Biochemist: The target is an ArsR/SmtB family transcription factor from Oscillospiraceae: MEVCRECVEQRSALAAEFEPLGALFAALGEGNRQRVLLALLTCRQVGLRTEELAERTHLSRPAVSRHLRLLREVGAVAVYRQGTRNYYYPNAEADCWRRLRTLAGHICDVVDSAAEEGYPHFEEEAF

The starting minibinder is: DKEKEDFKNQINFFAILAKAPLASMGPSDKLFKKYAKKIDRAAKKVIKAIDKSDLEEMKKILKNFIIGVLDLLILVKKELQ

Folding the sequences together gives this model.
């Protein structure tokens, strides 16, 4: 069966959309960093300090600080200061979440369209 | 090496992300586990290749991994129809 050229181009274009999100994916792909982010997403307080995150995640405070810096660099986490203390919280208004939603939607769109149009045979051994 | 770690993290996160569309197709538990395991195995193989690659090879490896996962998702969607 001939490979649909439009389907190939759609897949290549989707893969190219991934490239500008590489820093975000790198920040979100490390397991301990995911634990820090999850702790922030599930806490009922308005933000957490580094010490509190270290306690909840069972990570050292220097490790938590490094993870928070990387999560801030991609916009997933924000910080506010109260007195001499910094409180970290998930940035709900962050553009990175909208970009992830857009990419996930594109993945679904490409899959649905290719499946309906009789997408050519997938060679499992290449994978 | 920081660049290699970044590429490995990108591969890992995409493997996680791809399981959401897979789950949303509504496969049986057995079928979901089969294909989720294939995605995980492919990610592990690709991550090993990153250790032996320069920057341009790492970019190609990541792109081909993404395309391969998309092809798998399309196959599963067709099988469930």
């Amino acid at each position: 069966m001939e490979v649909c050229r439009e389907c190939v181009e759609q897949r290549s274009a989707l893969a190219a959309e991934f490239e500008p999100l590489g820093a975000l994916f790198a920040a979100l792909g490390e397991g301990n960093r995911q634990r820090v982010l999850l702790a922030l997403l599930t806490c009922r307080q308005v933000g957490l300090r580094t010490e509190e995150l270290a306690e909840r995640t069972h990570l050292s405070r220097p490790a938590v600080s490094r993870h928070l810096r990387l999560l801030r660099e991609v916009g997933a986490v924000a910080v506010y200061r109260q007195g001499t203390r910094n409180y970290y919280y998930p940035n709900a208004e962050a553009d990175c979440w909208r970009r992830l939603r857009t990419l996930a939607g594109h993945i679904c769109d490409v899959v649905d369209s290719a499946a309906e149009e009789g997408y050519p045979h997938f060679e499992e051994e290449a994978f | 090496d920081k660049e290699k770690e970044d590429f490995k993290n990108q591969i890992n996160f995409f493997a996680i992300l791809a399981k959401a569309p897979l789950a949303s197709m509504g496969p049986s538990d057995k079928l979901f586990k089969k294909y989720a395991k294939k995605i995980d195995r492919a990610a592990k193989k690709v991550i090993k290749a990153i250790d032996k690659s320069d920057l341009e090879e790492m970019k190609k490896i990541l792109k081909n991994f993404i395309i391969g996962v998309l092809d798998l998702l399309i196959l599963v969607k067709k099988e469930l129809q």

Structural biologist: All structures and effects here are computed predictions, with no binding measurements behind them.

Biochemist: Binder N12 grazes target G29, while binder K78 lies against target A115 and Y119, hydrogen-bonding to the latter's backbone. Are N12S and K78I together worth keeping?

Structural biologist: Yes, predicted binding improves greatly, making this mutant the incumbent, the design that changes build on. S12 still grazes target G29. I78 loses the hydrogen bond and meets target A115 and P120, while binder P21 gains target C108. Isoleucine may suit that nonpolar patch, but neither change is isolated.

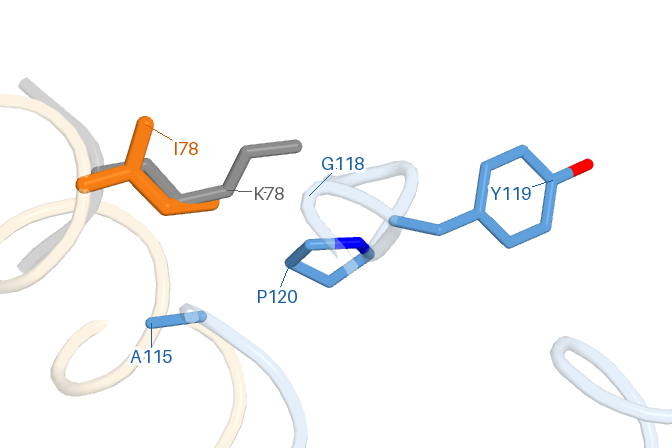
K78I, with the old side chain gray, the new one orange, and target A115, G118, Y119 and P120 blue. Each close-up shows one of several predicted models, with close polar atoms joined by dashes; a bond that most other predictions lack is treated as absent in the text.

Biochemist: Binder L73 touches target V111. Does L73F give the target a stronger partner?

Structural biologist: No, a weaker one is predicted. F73 reaches target I107 as well as V111, but binder F14 loses target I107. The ring may crowd its neighbors.

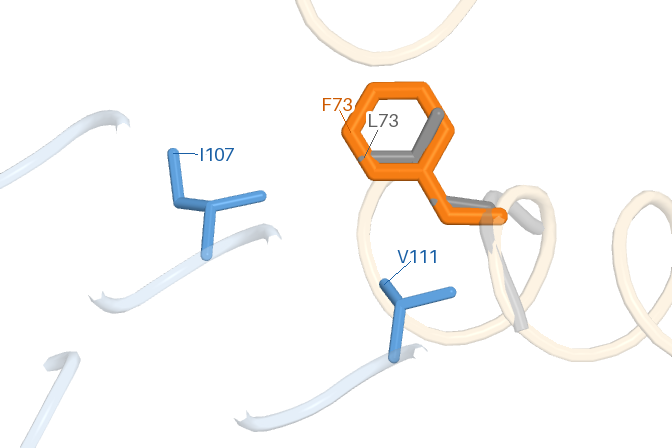
L73F beside target I107 and V111.

Biochemist: Binder L17 rests on target F25, and binder L72 on target F127. Should I worry about L17M with L72M?

Structural biologist: No, predicted binding seems unaffected, and the incumbent stays. Both contacts persist, and M17 adds target L103. Flexible, nonpolar methionine probably stands in for leucine.

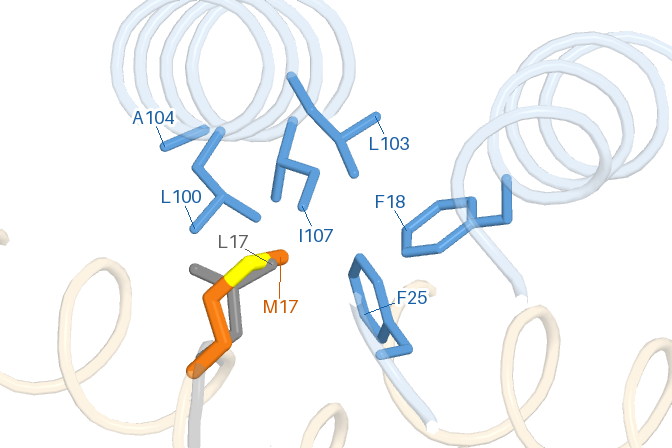
L17M among target F18, F25, L100, L103, A104 and I107.

Biochemist: Binder I66 sits against target A15 and F18. Does the I66L mutant bind more tightly?

Structural biologist: No, far less tightly, by prediction. L66 keeps both partners, but binder P21 loses target I107 and C108. Moving the side chain's branch may shift how the helices sit.

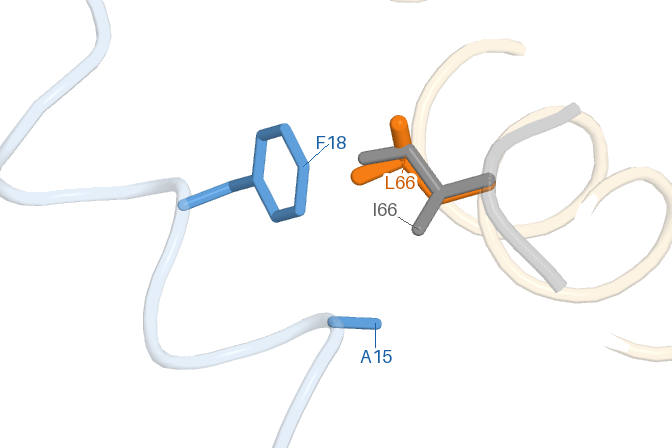
I66L with target A15 and F18.

Biochemist: Binder V76, on helix 3, has no consistent target contact. Would V76A bind better or worse?

Structural biologist: Better, in the prediction, so it becomes the incumbent. A76 has no consistent contact either, leaving the gain unexplained, though alanine generally favors helices.

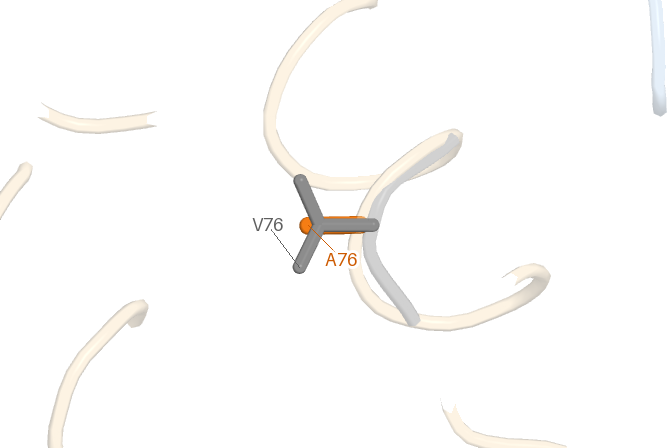
V76A, with no target residue near enough to draw.

Biochemist: Binder D71 forms a salt bridge with target R11 and touches target F122, while L73 meets target V111. Is D71G with L73Q bad news?

Structural biologist: Yes, predicted binding suffers. G71 only brushes those partners, while Q73 retains target V111. Binder I67 gains target R11 and S12, but binder F14 and P21 lose target I107, and P21 also loses target C108. Either the missing salt bridge or a polar group on a nonpolar patch could be responsible.

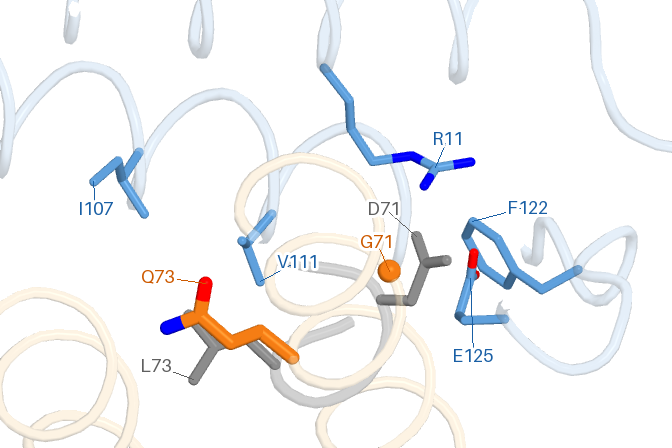
D71G and L73Q with target R11, I107, V111, F122 and E125.

Biochemist: Binder D6 touches target A26, and D71 pairs with target R11. Would D6F with D71M be worth adopting?

Structural biologist: No, predicted binding declines sharply. The binder cannot be placed reliably, so new contacts are unknown. Losing the salt bridge is again plausible, but D6F could contribute.

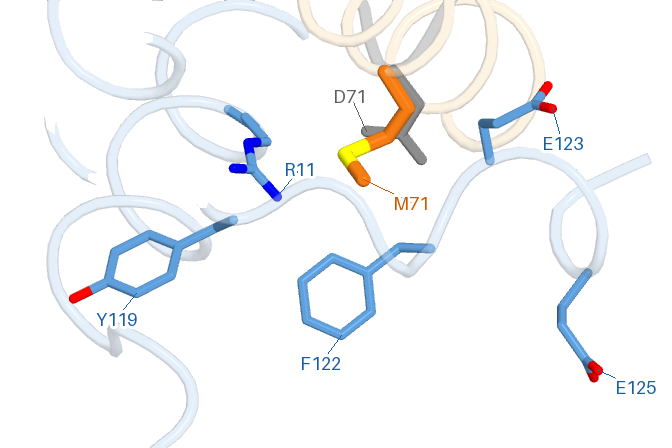
D71M with target R11, Y119, F122, E123 and E125.

Biochemist: Binder N9 lies against target A26, G29 and E30, and binder N64 skims target F127. Does N9R with N64S make a stronger partner?

Structural biologist: No, a much weaker one is expected. Those contacts remain and binder K63 gains target A15, but R9 sits near target R33. Repulsion between positive charges is a likely cause, though N64S is not excluded.

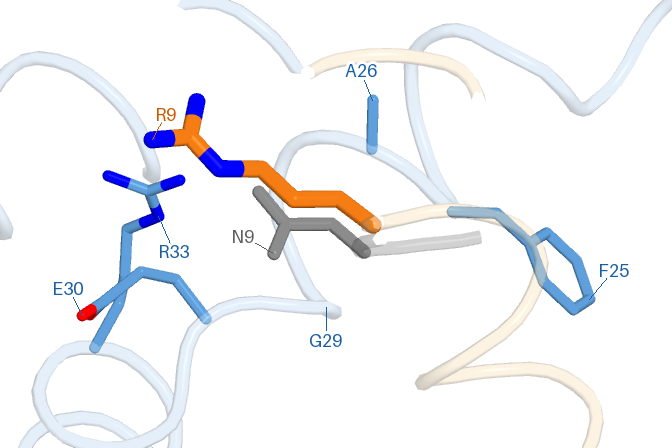
N9R beside target F25, A26, G29, E30 and R33.

Biochemist: Binder K45 leans on target F127, which binder N64 skims. I'm worried K45L with N64R might wreck binding. Should I be?

Structural biologist: No, modelled binding stays about level, and neither is kept. L45 still meets target F127, while R64 has no lasting contact. Leucine may simply replace lysine's hydrocarbon stem.

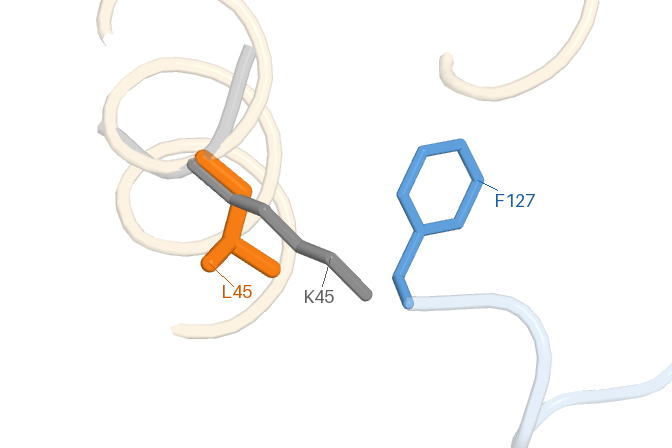
K45L next to target F127.

Biochemist: Binder Q10 nestles among target F18, G22, F25 and A26. Does the Q10M mutant bind more tightly than the incumbent?

Structural biologist: No, it is predicted to bind less tightly. M10 has the same neighbors, so the contacts don't explain the loss.

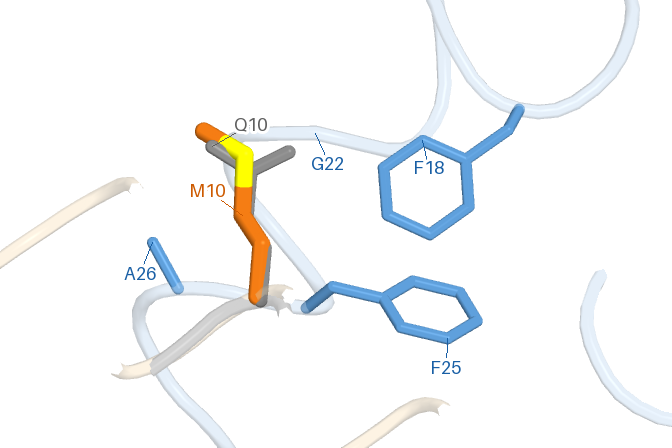
Q10M among target F18, G22, F25 and A26.

Biochemist: Binder K45 contacts target F127, and binder K63 just reaches target A15. Would K45Q with K63Y bind better or worse?

Structural biologist: Better, as modelled, and both enter the incumbent. Q45 lets go of the target, Y63 rests on target A15 and hydrogen-bonds to target S12, and binder I67 gains target R11. Tyrosine's ring and hydroxyl may suit this mixed surface, though the credit belongs to the pair.

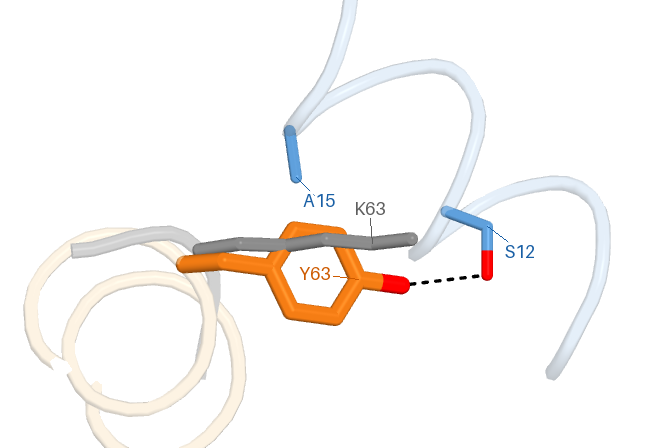
K63Y beside target S12 and A15.

Biochemist: In this incumbent, Q10 still touches target F18, G22, F25 and A26. Is Q10M bad news here?

Structural biologist: Yes, predicted binding suffers again, with the same partners retained. Perhaps glutamine's polar tip suits this site better.

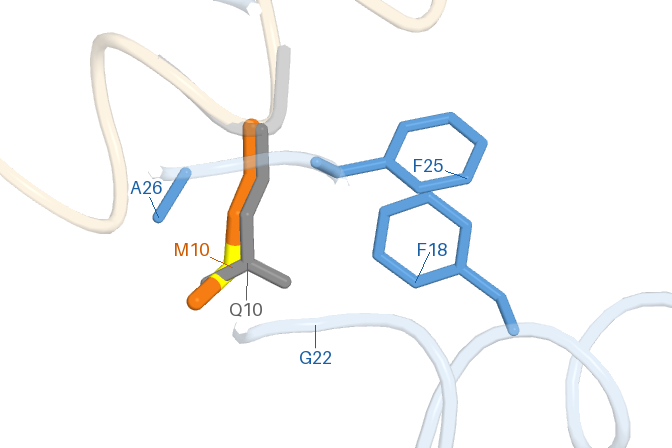
Q10M with target F18, G22, F25 and A26.

Biochemist: Binder L17 touches target F25 and L103, and binder A42 touches target F127. Is L17I with A42W worth keeping?

Structural biologist: No, computed binding falls steeply. I17 keeps only target F25, and W42 stays on target F127. Binder D71 and I78 both gain target Y119, D71 through a hydrogen bond, so added contacts guarantee nothing. Isoleucine's branching or tryptophan's bulk may spoil the fit.

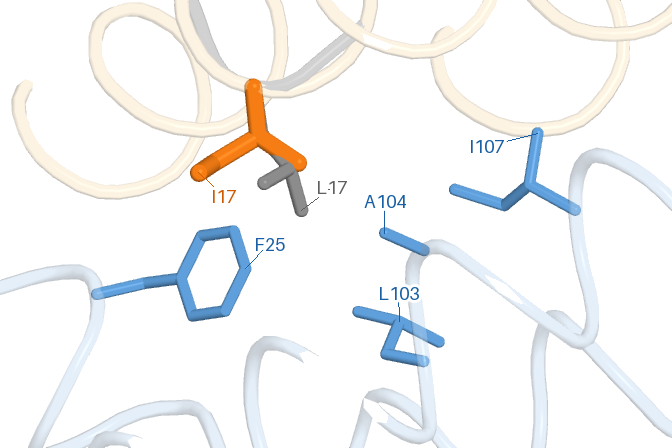
L17I near target F25, L103, A104 and I107.

Biochemist: Binder F14 contacts target F18, F25 and I107. Does F14I offer the target a stronger partner?

Structural biologist: No, an equivalent one is predicted, so the incumbent stands. I14 loses target I107, binder Q10 and L62 lose target F18, and binder L17 loses target F25. I14's remaining contact with both target rings may suffice.

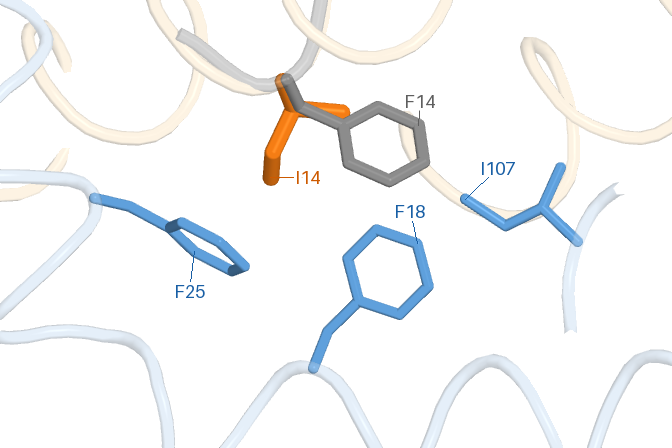
F14I with target F18, F25 and I107.

Biochemist: Binder L70 lies against target R11, L14 and I107, and binder I74 against target V111 and A114. Should L70H with I74V worry me?

Structural biologist: Yes, binding is predicted to worsen greatly, and no dependable arrangement emerges. Polar histidine and shorter valine may undermine a largely nonpolar surface, but their effects can't be separated.

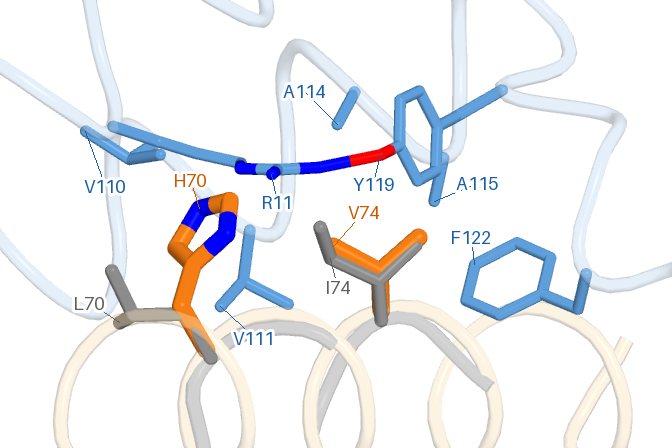
L70H and I74V, laid onto the earlier design's pose, with target R11, V110, V111, A114, A115, Y119 and F122.

Biochemist: Binder F14 meets target F18, F25 and I107, while binder L75 grazes target F122. Does F14Y with L75E bind more tightly?

Structural biologist: No, about as tightly in the prediction, so neither is adopted. Y14 loses target I107, E75 settles against target F122, and binder Q10 and L62 lose target F18. Both sites seem tolerant, unless the effects cancel.

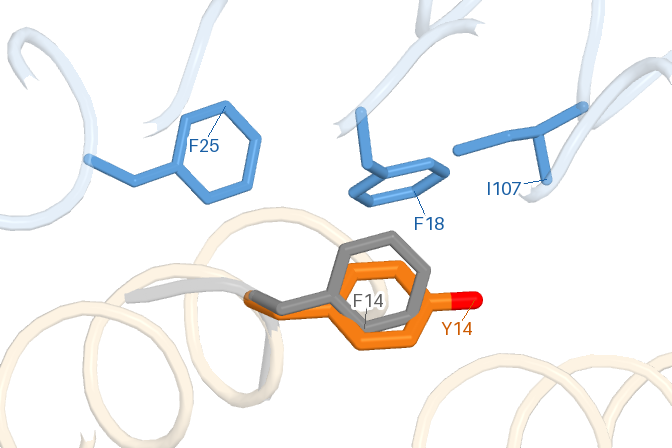
F14Y beside target F18, F25 and I107.

Biochemist: Binder F13 sits among target F25, L28 and L100. Would F13I bind better or worse?

Structural biologist: Far worse, by prediction, with no trustworthy placement to read contacts from. The large ring probably fills this nonpolar site in a way isoleucine cannot.

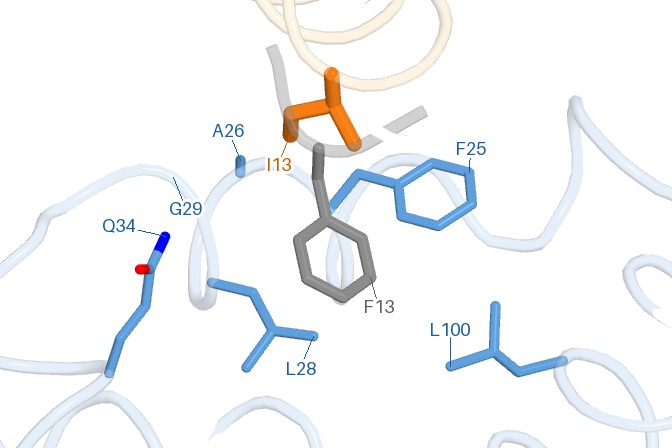
F13I among target F25, A26, L28, G29, Q34 and L100.

Biochemist: Which design is best overall?

Structural biologist: The one carrying N12S, K45Q, K63Y, V76A and K78I, with a confidently modelled interface and far better predicted binding than the start: DKEKEDFKNQISFFAILAKAPLASMGPSDKLFKKYAKKIDRAAKQVIKAIDKSDLEEMKKILYNFIIGVLDLLILAKIELQ

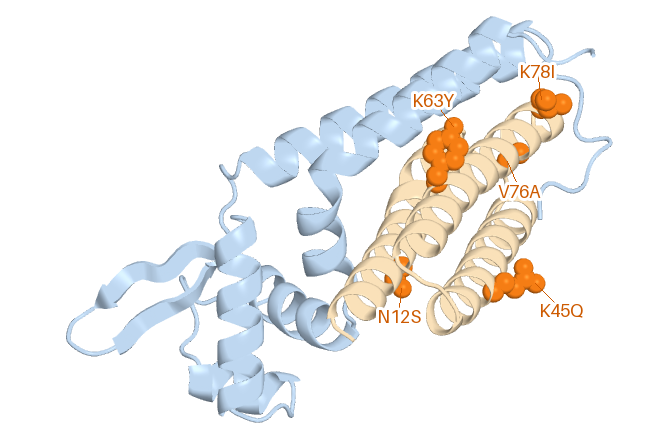
The final complex, with the target pale blue, the binder pale orange, and side chains differing from the start as orange spheres.

Biochemist: What does this target want from a binder?

Structural biologist: The predictions favor closely fitted nonpolar side chains on binder helices 1 and 3. Single changes support phenylalanine at 13 against target F25, L28 and L100, isoleucine at 66 against target A15 and F18, and leucine at 73 against target V111. They also prefer glutamine to methionine at 10 and alanine to valine at 76, while position 14 accepts some variety.

Paired changes give less certain support for keeping binder L70 and I74, an acid at 71 facing target R11, tyrosine at 63 near target S12 together with binder Q45, and isoleucine at 78 together with binder S12. With the same caution, the predictions argue against a positive charge at 9 near target R33, polar replacements at 70 or 73, and combining isoleucine at 17 with tryptophan at 42.